Q: The target is a PAS domain-containing protein from Nitrobacteraceae, and the binder is a 66-residue miniprotein. Structures and binding changes alike are computed, not measured: each change reflects how a structure prediction model scores that variant's interface.
Target sequence: MGSEPKPKAPSKAKRRRKPPEEFVDYIIWIESWDWSYSLSLNTDRRAVDPYHEFRHLQISGRLLHPKGLKTDRVEITLLPSYDLLPSAGKKRQPRCVGSLDVHDDRIAGLVSIPMDALPPILQMLMKGHFRIVEMRGARFRYHQALCNSFRLEMKLDKDDLPVGVELPR
Starting binder sequence: MEYTKEELIELIAEKLKDYDDEDVIKEVLSGMSPAMLEQLLQMLEDSPDNAQDVVSFLDRVKKRSR

Folding the sequences together gives this model.
């Protein structure tokens, strides 16, 4: 129940149960991607790890849904993470897999992926097989959203597209 | 939401203090939304092994914008 107070409808009693937050499907058409890798020695002698390793994968594209934002330019960074796999005994619920920030000239996204997903994702991007990013999460409030789902797709069925959305081609 | 943006920045910077200059880290974090900061804190809480990739991401953000 994001909106309060709730006006009374004259005919049918609306249920007083709090509705879940509505989720939004952010549909992004992939236009390009960038990959960068580096490895260097950590020159800080107090550092925990003697190596700095950098893995930067960025997907760029155009937001097809929702419409009406200041920009449709999207840049999503995929950052590898070591602890996305389920393990016995975990006690804390994860809050998100990604986030989106709306700026005047672009939407910046950050997504956590398992480290071992990175090579197959790169391979599919190099071959041009992935065409669509879908993220599901909260609607934008204050130019930001937390997302609980991230998908890379070769295509979407027409029945799975929001009304009025057509894939480019 | 229990943390303010400033609290998120302090928590993230504390977890990254052994990897890079605290003042530099905080400056980059200040340009991010609370949602993205929340995600970064979650990554760092999930595993300290994520710290290096987070720092490198922040360094890339800094170089790209400045």
């Amino acid at each position: 129940m994001g909106s309060e107070p709730k006006p009374k409808a004259p005919s049918k009693a609306k249920r007083r149960r709090k509705p879940p937050e509505e989720f939004v499907d952010y549909i992004i058409w992939i236009e390009s991607w960038d990959w960068s890798y580096s490895l260097s020695l950590n020159t800080d002698r107090r550092a925990v790890d003697p190596y700095h390793e950098f893995r930067h994968l960025q997907i760029s594209g155009r937001l097809l849904h929702p419409k009406g934002l200041k920009t449709d330019r999207v840049e999503i960074t995929l950052l590898p993470s070591y602890d996305l796999l389920p393990s016995a005994g975990k006690k804390r619920q994860p809050r998100c897999v990604g986030s989106l920030d709306v700026h005047d000239d672009r939407i910046a996204g950050l997504v956590s992926i398992p480290m071992d997903a990175l090579p197959p994702i790169l391979q599919m991007l190099m071959k041009g097989h992935f065409r669509i990013v879908e993220m599901r999460g909260a609607r934008f409030r204050y130019h930001q959203a937390l997302c609980n789902s991230f998908r890379l797709e070769m295509k979407l069925d027409k029945d799975d597209l929001p009304v009025g959305v057509e894939l480019p081609r | 939401m229990e943390y303010t943006k400033e609290e998120l920045i302090e928590l993230i910077a504390e977890k990254l203090k052994d990897y890079d200059d605290e003042d530099v880290i905080k400056e980059v974090l200040s340009g991010m939304s609370p949602a993205m900061l929340e995600q970064l804190l979650q990554m760092l809480e999930d595993s300290p092994d994520n710290a290096q990739d987070v720092v490198s991401f922040l360094d890339r953000v800094k170089k790209r914008s400045r």

Q: Do asparagine in place of Asp46, leucine in place of Asn50 and proline in place of Ser56, made together, impair the predicted binding of this binder to the target?

A: Yes, predicted binding is impaired, by a large margin, so the starting design stays the best. Binder Asp46, on helix 3, forms a salt bridge with the target's Arg92. On helix 4, Asn50 hydrogen-bonds to the target's Ser81 and the backbone of Tyr82, while Ser56 rests against Phe54. The variant has no reliable modelled placement, so its new contacts can't be read. Leucine can't replace the hydrogen bonds of Asn50, which may contribute, but the three swaps can't be separated.

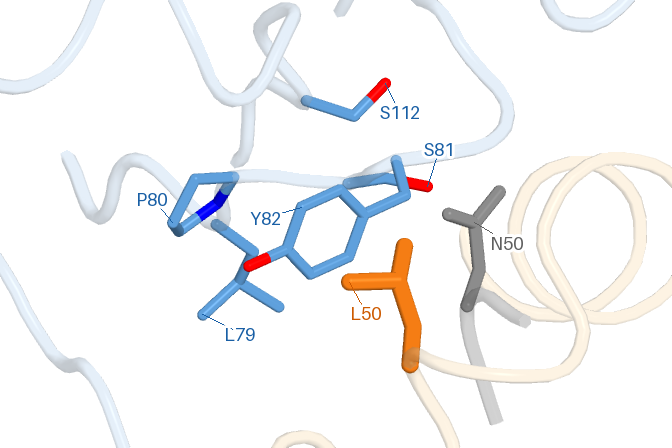
Leucine in place of binder Asn50, near the target's Leu79, Pro80, Ser81, Tyr82 and Ser112; old side chain gray, new one orange, target residues blue. In every panel, a dashed line is a polar contact in that particular model; the text goes by what most predictions agree on, which may be fewer bonds.

Q: Is the variant with asparagine in place of Arg64 predicted to be a poorer binder of the target than the best design so far?

A: No, it is predicted to be an equivalent binder, and the starting design is kept. Arg64 sits near the end of helix 4 and forms a salt bridge with the target's Glu75. Asparagine is shorter and uncharged, and holds no steady contact with the target. Losing the salt bridge without a penalty suggests that this contact adds little to the predicted binding.

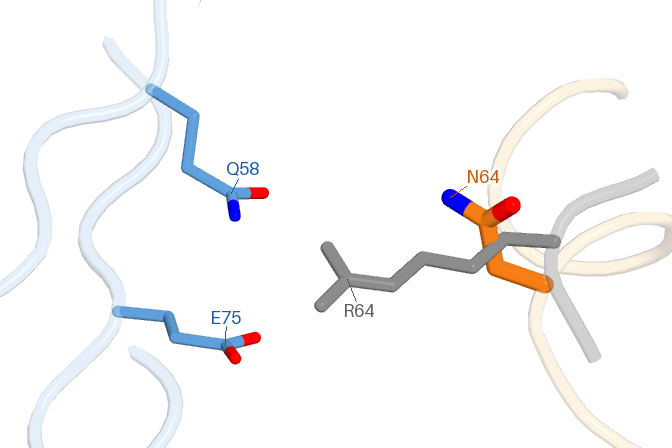
Asparagine in place of binder Arg64, with the target's Gln58 and Glu75.

Q: I'm planning to introduce glutamine in place of Leu41. What happens to predicted binding?

A: Predicted binding stays put, and the swap isn't carried forward. Leu41 is on helix 3 but has no steady contact with the target, and neither does glutamine. Elsewhere, binder Met43 gains a contact with the target's Ser81, while the backbone of binder Ser33 loses its hydrogen bond to Asp101. With no direct contact to alter, the change in polarity probably has little to act on.

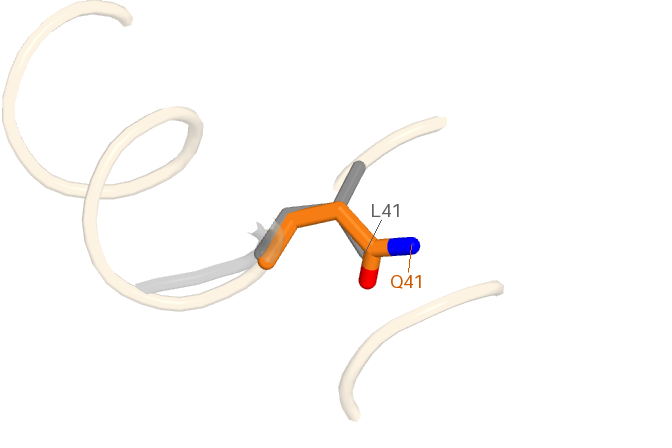
Glutamine in place of binder Leu41, with no target residue close enough to be drawn.

Q: Do glutamate in place of Asp18, threonine in place of Met36 and tyrosine in place of Arg60 together strengthen or weaken the predicted complex with the target?

A: They weaken it, with a large predicted loss, so the starting design remains the best. Asp18, in a loop, is only marginally near the target's Asp44 and Ala47. Met36, on helix 3, lies against Asp101 and Leu110. Arg60, on helix 4, forms a salt bridge with Asp34 and rests on Phe54 and His56. The variant's own contacts can't be modelled with confidence. Tyrosine lacks arginine's positive charge and threonine is smaller than methionine; either could matter, but the swaps came together.

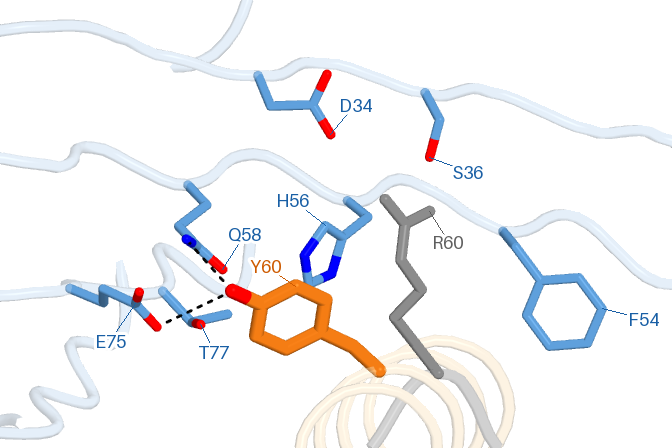
Tyrosine in place of binder Arg60, near the target's Asp34, Ser36, Phe54, His56, Gln58, Glu75 and Thr77.

Q: Is predicted binding impaired by proline in place of Ser47?

A: Yes, it is plainly impaired in the prediction, and Ser47 stays. This residue lies in the loop between helices 3 and 4, against the target's Asp83. The variant has no dependable modelled pose, so the contacts don't show what goes wrong. Proline restricts the backbone more than serine does, and that may disturb the loop.

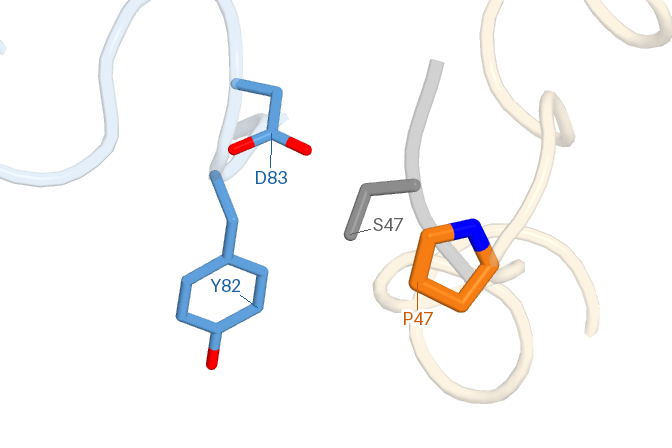
Proline in place of binder Ser47, laid onto the earlier design's pose, with the target's Tyr82 and Asp83.

Q: With respect to the target, would you kindly let me know whether the variant with isoleucine in place of Phe57 is predicted to be an improvement on the best design so far?

A: No, it is a large step backward in the prediction, and the starting design is retained. Phe57, on helix 4, packs against the target's Thr77, Leu79 and Leu110. Isoleucine is also hydrophobic, but it is smaller and has no aromatic ring, so it may fill this site poorly. Its actual contacts are too uncertain to read.

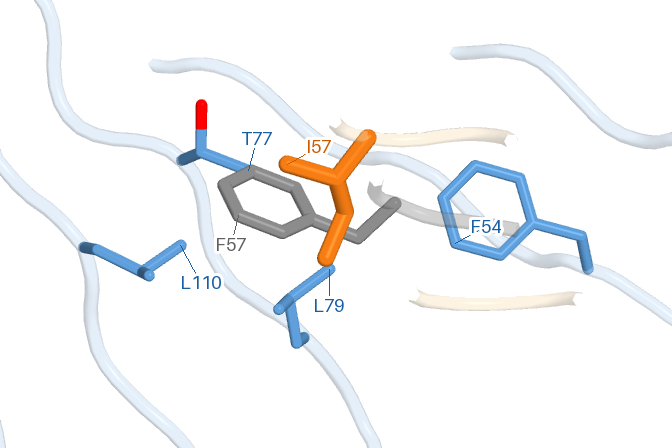
Isoleucine in place of binder Phe57, near the target's Phe54, Thr77, Leu79 and Leu110.

Q: Does glutamate in place of Asn50 impair the predicted binding of this binder to the target?

A: Yes, predicted binding is impaired, again by a wide margin, and Asn50 is kept. Its side chain hydrogen-bonds to the target's Ser81 and to the backbone of Tyr82. Glutamate is longer and negatively charged, so it may not fit where the neutral amide sat. No trustworthy pose is available to show where it goes instead.

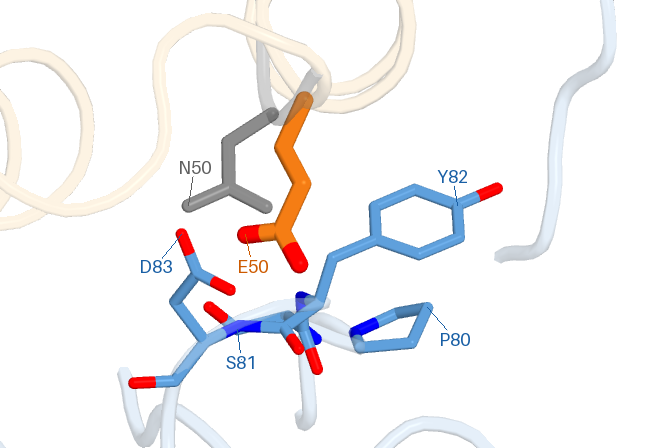
Glutamate in place of binder Asn50, laid onto the earlier design's pose, with the target's Pro80, Ser81, Tyr82 and Asp83.

Q: Is the variant with phenylalanine in place of Met32 predicted to be a poorer binder than the best design so far?

A: No, it is predicted to be an equivalent binder, so there is no reason to carry it forward. Met32 is in the loop before helix 3, with only a marginal contact to the target's Asp101. Phenylalanine makes no steady contact at all. The added aromatic ring apparently finds nothing on the target to pack against.

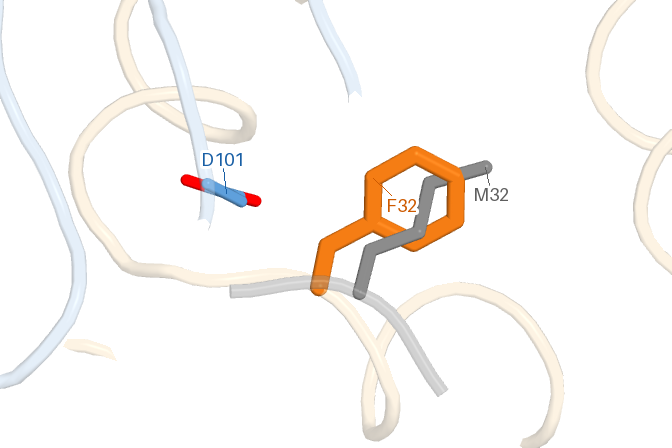
Phenylalanine in place of binder Met32, with the target's Asp101.

Q: I'm planning to introduce tryptophan in place of Gln39. What happens to predicted binding?

A: Predicted binding decreases, plainly, and Gln39 stays. From helix 3 it lies against the target's Cys96, Gly98 and Leu110. Its side chain also hydrogen-bonds to Ser99 and to the backbone of Val97, Ser99 and Leu110. Tryptophan is much bulkier and can't reproduce that set of hydrogen bonds, a likely reason for the loss, though the variant's pose is unreliable.

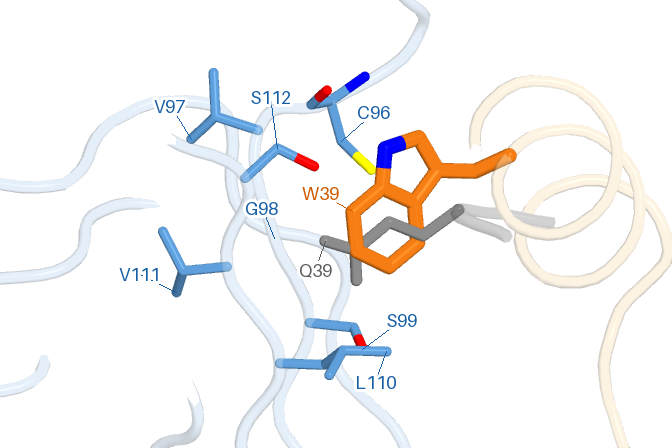
Tryptophan in place of binder Gln39, near the target's Cys96, Val97, Gly98, Ser99, Leu110, Val111 and Ser112.

Q: Does isoleucine in place of Glu38 strengthen or weaken the predicted complex with the target?

A: It strengthens it, with a large predicted gain, so this swap is carried forward and gives the new best design. Glu38, on helix 3, forms a salt bridge with the target's Arg95. Isoleucine gives that up, but packs against both Arg95 and Leu146. Binder Asn50 also gains a contact with Tyr82, while Met43 loses one with Ser112. The hydrophobic contact with Leu146 may be worth more here than the salt bridge.

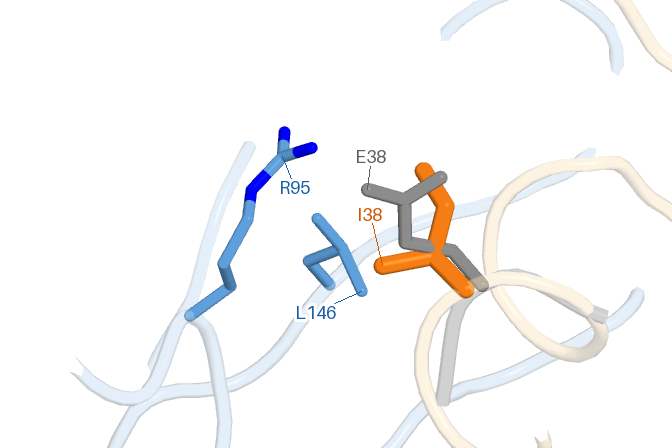
Isoleucine in place of binder Glu38, with the target's Arg95 and Leu146.

Q: Is predicted binding impaired by arginine in place of Met36, now with Ile38 present?

A: No, it's preserved in the prediction, but with no gain the swap is not kept. Met36 packs against the target's Asp101 and Leu110. Arginine keeps both contacts and adds hydrogen bonds to Ser99 and to the backbone of Ser99 and Ala108. Elsewhere, binder Asp53 gains a contact with Leu79, but Gln39 loses its hydrogen bond to the backbone of Val97, and Asn50 loses Tyr82. The gains and losses may roughly cancel.

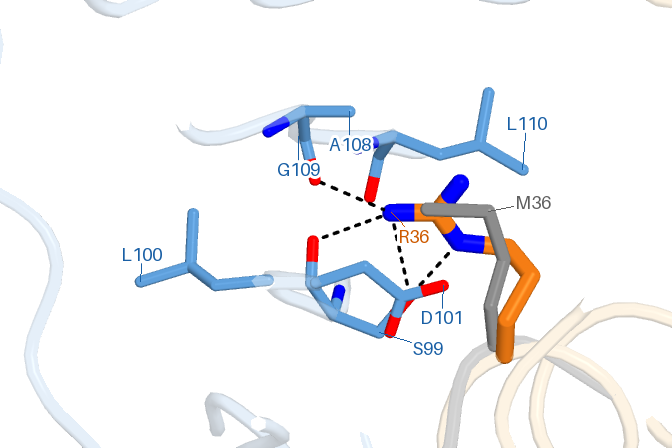
Arginine in place of binder Met36, near the target's Ser99, Leu100, Asp101, Ala108, Gly109 and Leu110.

Q: With respect to the target, is the variant with leucine in place of Glu45 predicted to be an improvement on the best design so far?

A: No, it is predicted to be a large step backward, and Glu45 is retained. On helix 3, Glu45 forms a salt bridge with the target's Arg92. Leucine still touches Arg92, but without any charge to pair with it. Neighboring Asp46 picks up a salt bridge to the same arginine, while Asn50 loses its contact with Tyr82. Losing a negative charge beside a basic residue is a plausible cause, one that Asp46 doesn't seem to make good.

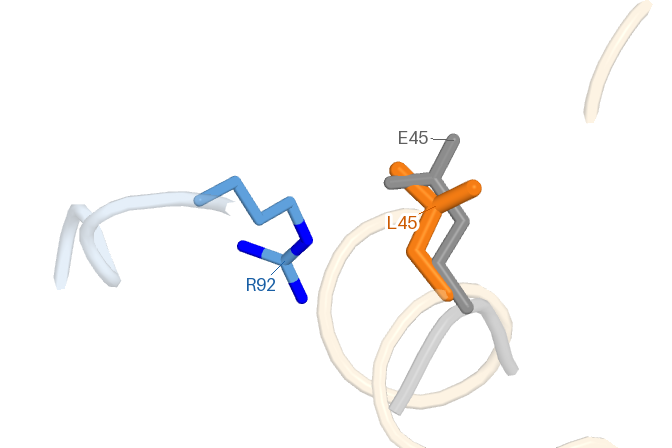
Leucine in place of binder Glu45, with the target's Arg92.

Q: Do valine in place of Ile25, glycine in place of Ser33 and aspartate in place of Ser56 together impair predicted binding?

A: No, they improve it, plainly, in the prediction. All three are carried forward. Position 25, on helix 2, has no steady target contact before or after. At 33, in the loop before helix 3, the backbone hydrogen bond to the target's Asp101 survives, but serine's side-chain bond to Asp101 and its contact with Gln144 disappear. Asp56, on helix 4, keeps Phe54 and adds contact and a hydrogen bond with His52. Binder Ala35 and Met36 gain contacts with Ala145 and Gly109, while Asp53 loses its salt bridge with Arg55. The new polar contact at 56 may help, but no single swap can be credited.

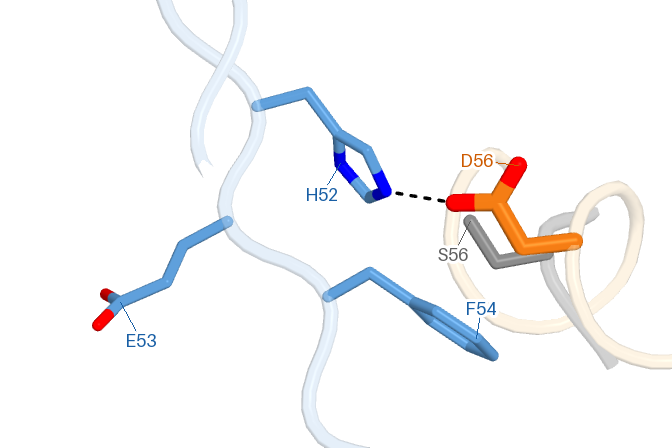
Aspartate in place of binder Ser56, with the target's His52, Glu53 and Phe54.

Q: Is the variant with aspartate in place of Asn50, glutamate in place of Asp53 and methionine in place of Phe57 predicted to be a poorer binder than the best design so far?

A: Yes, a much poorer binder in the prediction, so none of the three is kept. Asp50 still hydrogen-bonds to the target's Ser81 and the backbone of Tyr82. Position 53 has only marginal contacts either way. Phe57, however, packs firmly on Thr77, Leu79 and Leu110, where methionine makes only slight contact. Losing the aromatic ring may therefore matter, though the swaps remain unseparated. Binder Ala35 and Arg64 also lose contacts with Ala145 and Arg106.

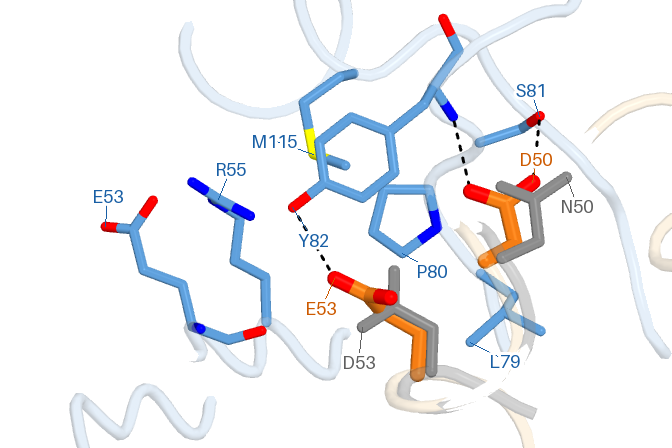
Aspartate in place of binder Asn50 and glutamate in place of Asp53, near the target's Glu53, Arg55, Leu79, Pro80, Ser81, Tyr82 and Met115.

Q: I'm planning to introduce arginine in place of Asp49. What happens to predicted binding?

A: Predicted binding increases, plainly, and the swap is carried forward into a new best design. Both side chains, at the start of helix 4, pack against the target's Tyr82. With arginine, binder Ser47 gains a hydrogen bond to Asp83, while Asn50 trades its hydrogen bond to Ser81 for simple contact. A positive charge may suit a site near Asp83 better than a negative one, though the model shows no direct contact between the two.

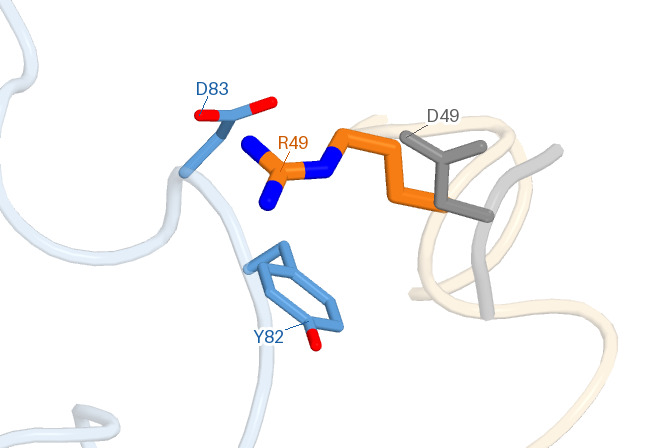
Arginine in place of binder Asp49, with the target's Tyr82 and Asp83.

Q: Does asparagine in place of Gln39 strengthen or weaken the predicted complex with the target?

A: It weakens it, by a large predicted margin, and Gln39 stays. Asparagine still touches the target's Cys96, Gly98, Ser99 and Leu110, and keeps hydrogen bonds to Ser99 and the backbone of Leu110. It loses those to Ser112 and to the backbone of Val97 and Ser99. Its shorter side chain probably can't maintain the full set. Elsewhere, Asn50 regains its bond to Ser81, but Met36 loses Gly109 and Asp46 loses a salt bridge with Lys90.

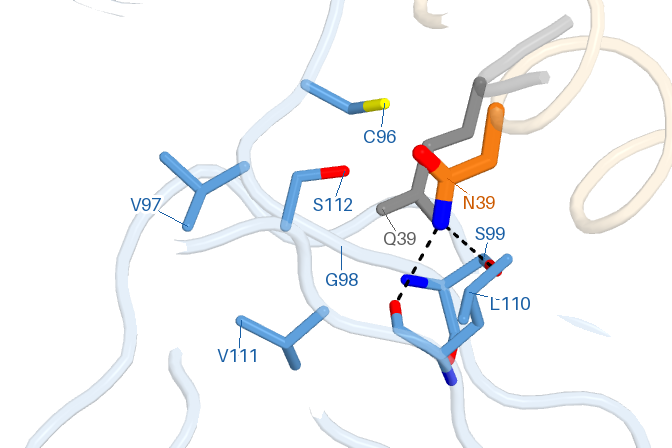
Asparagine in place of binder Gln39, near the target's Cys96, Val97, Gly98, Ser99, Leu110, Val111 and Ser112.

Q: Is predicted binding impaired by serine in place of Asn50, tyrosine in place of Arg60 and lysine in place of Arg64, made together?

A: Yes, severely impaired in the prediction, and all three are dropped. Asn50 contacts the target's Ser81 and Tyr82 and hydrogen-bonds to the latter's backbone; serine is only marginally near Ser81. Arg60 hydrogen-bonds to Ser36 and packs on Phe54 and His56; tyrosine keeps His56 and bonds to Gln58 instead. Arg64 pairs with Glu75 and lies on Arg106, despite the like charge, whereas lysine is only marginally near Gln58. Serine's shorter reach may contribute, but the shares can't be divided.

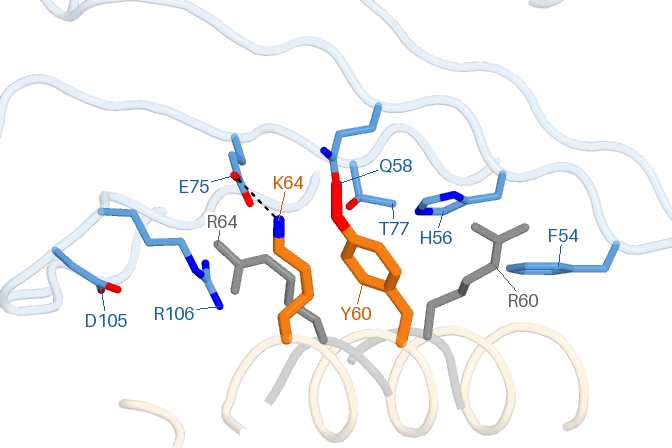
Tyrosine in place of binder Arg60 and lysine in place of Arg64, near the target's Phe54, His56, Gln58, Glu75, Thr77, Asp105 and Arg106.

Q: Which design is the overall best, and what does it carry?

A: It is the design with Val25, Gly33, Ile38, Arg49 and Asp56, predicted to bind far more strongly than the starting one.
Best binder sequence: MEYTKEELIELIAEKLKDYDDEDVVKEVLSGMGPAMLIQLLQMLEDSPRNAQDVVDFLDRVKKRSR

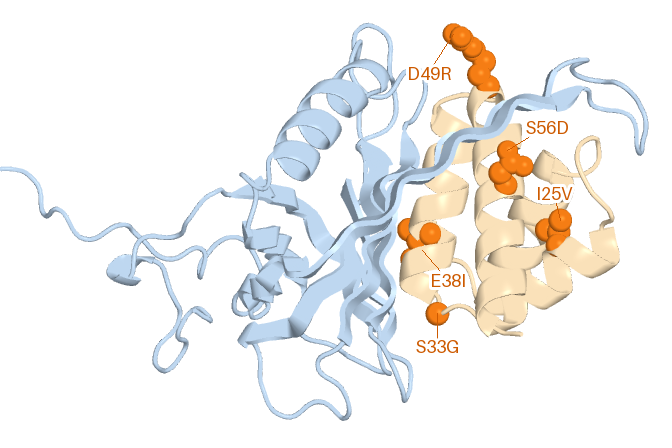
The whole final complex, target pale blue and binder pale orange, with the side chains that differ from the start as orange spheres.

Q: What does this target want from a binder, then?

A: The predictions favor glutamine at 39, long enough to hydrogen-bond along the target's 97–99 strand and Leu110; both a bulkier and a shorter replacement lose out. They favor phenylalanine at 57 against Thr77, Leu79 and Leu110, and a hydrophobic residue at 38 beside Leu146. That preference isn't general: at 45, facing Arg92, a negative charge is favored over leucine.

At 50, asparagine is the safest choice near Ser81 and Tyr82. Glutamate fails there alone, while leucine, aspartate and serine fail only in company. Arginine suits 49, beside Tyr82. Aspartate at 56 and glycine at 33 come with a gain, but their separate effects are unknown. Keeping Arg60 is prudent, since both designs that replace it fail, though never by that swap alone.

Proline at 47 is best avoided. Positions 32, 36, 41 and 64 each tolerate a tested single swap, so they look like poorer places to seek gains.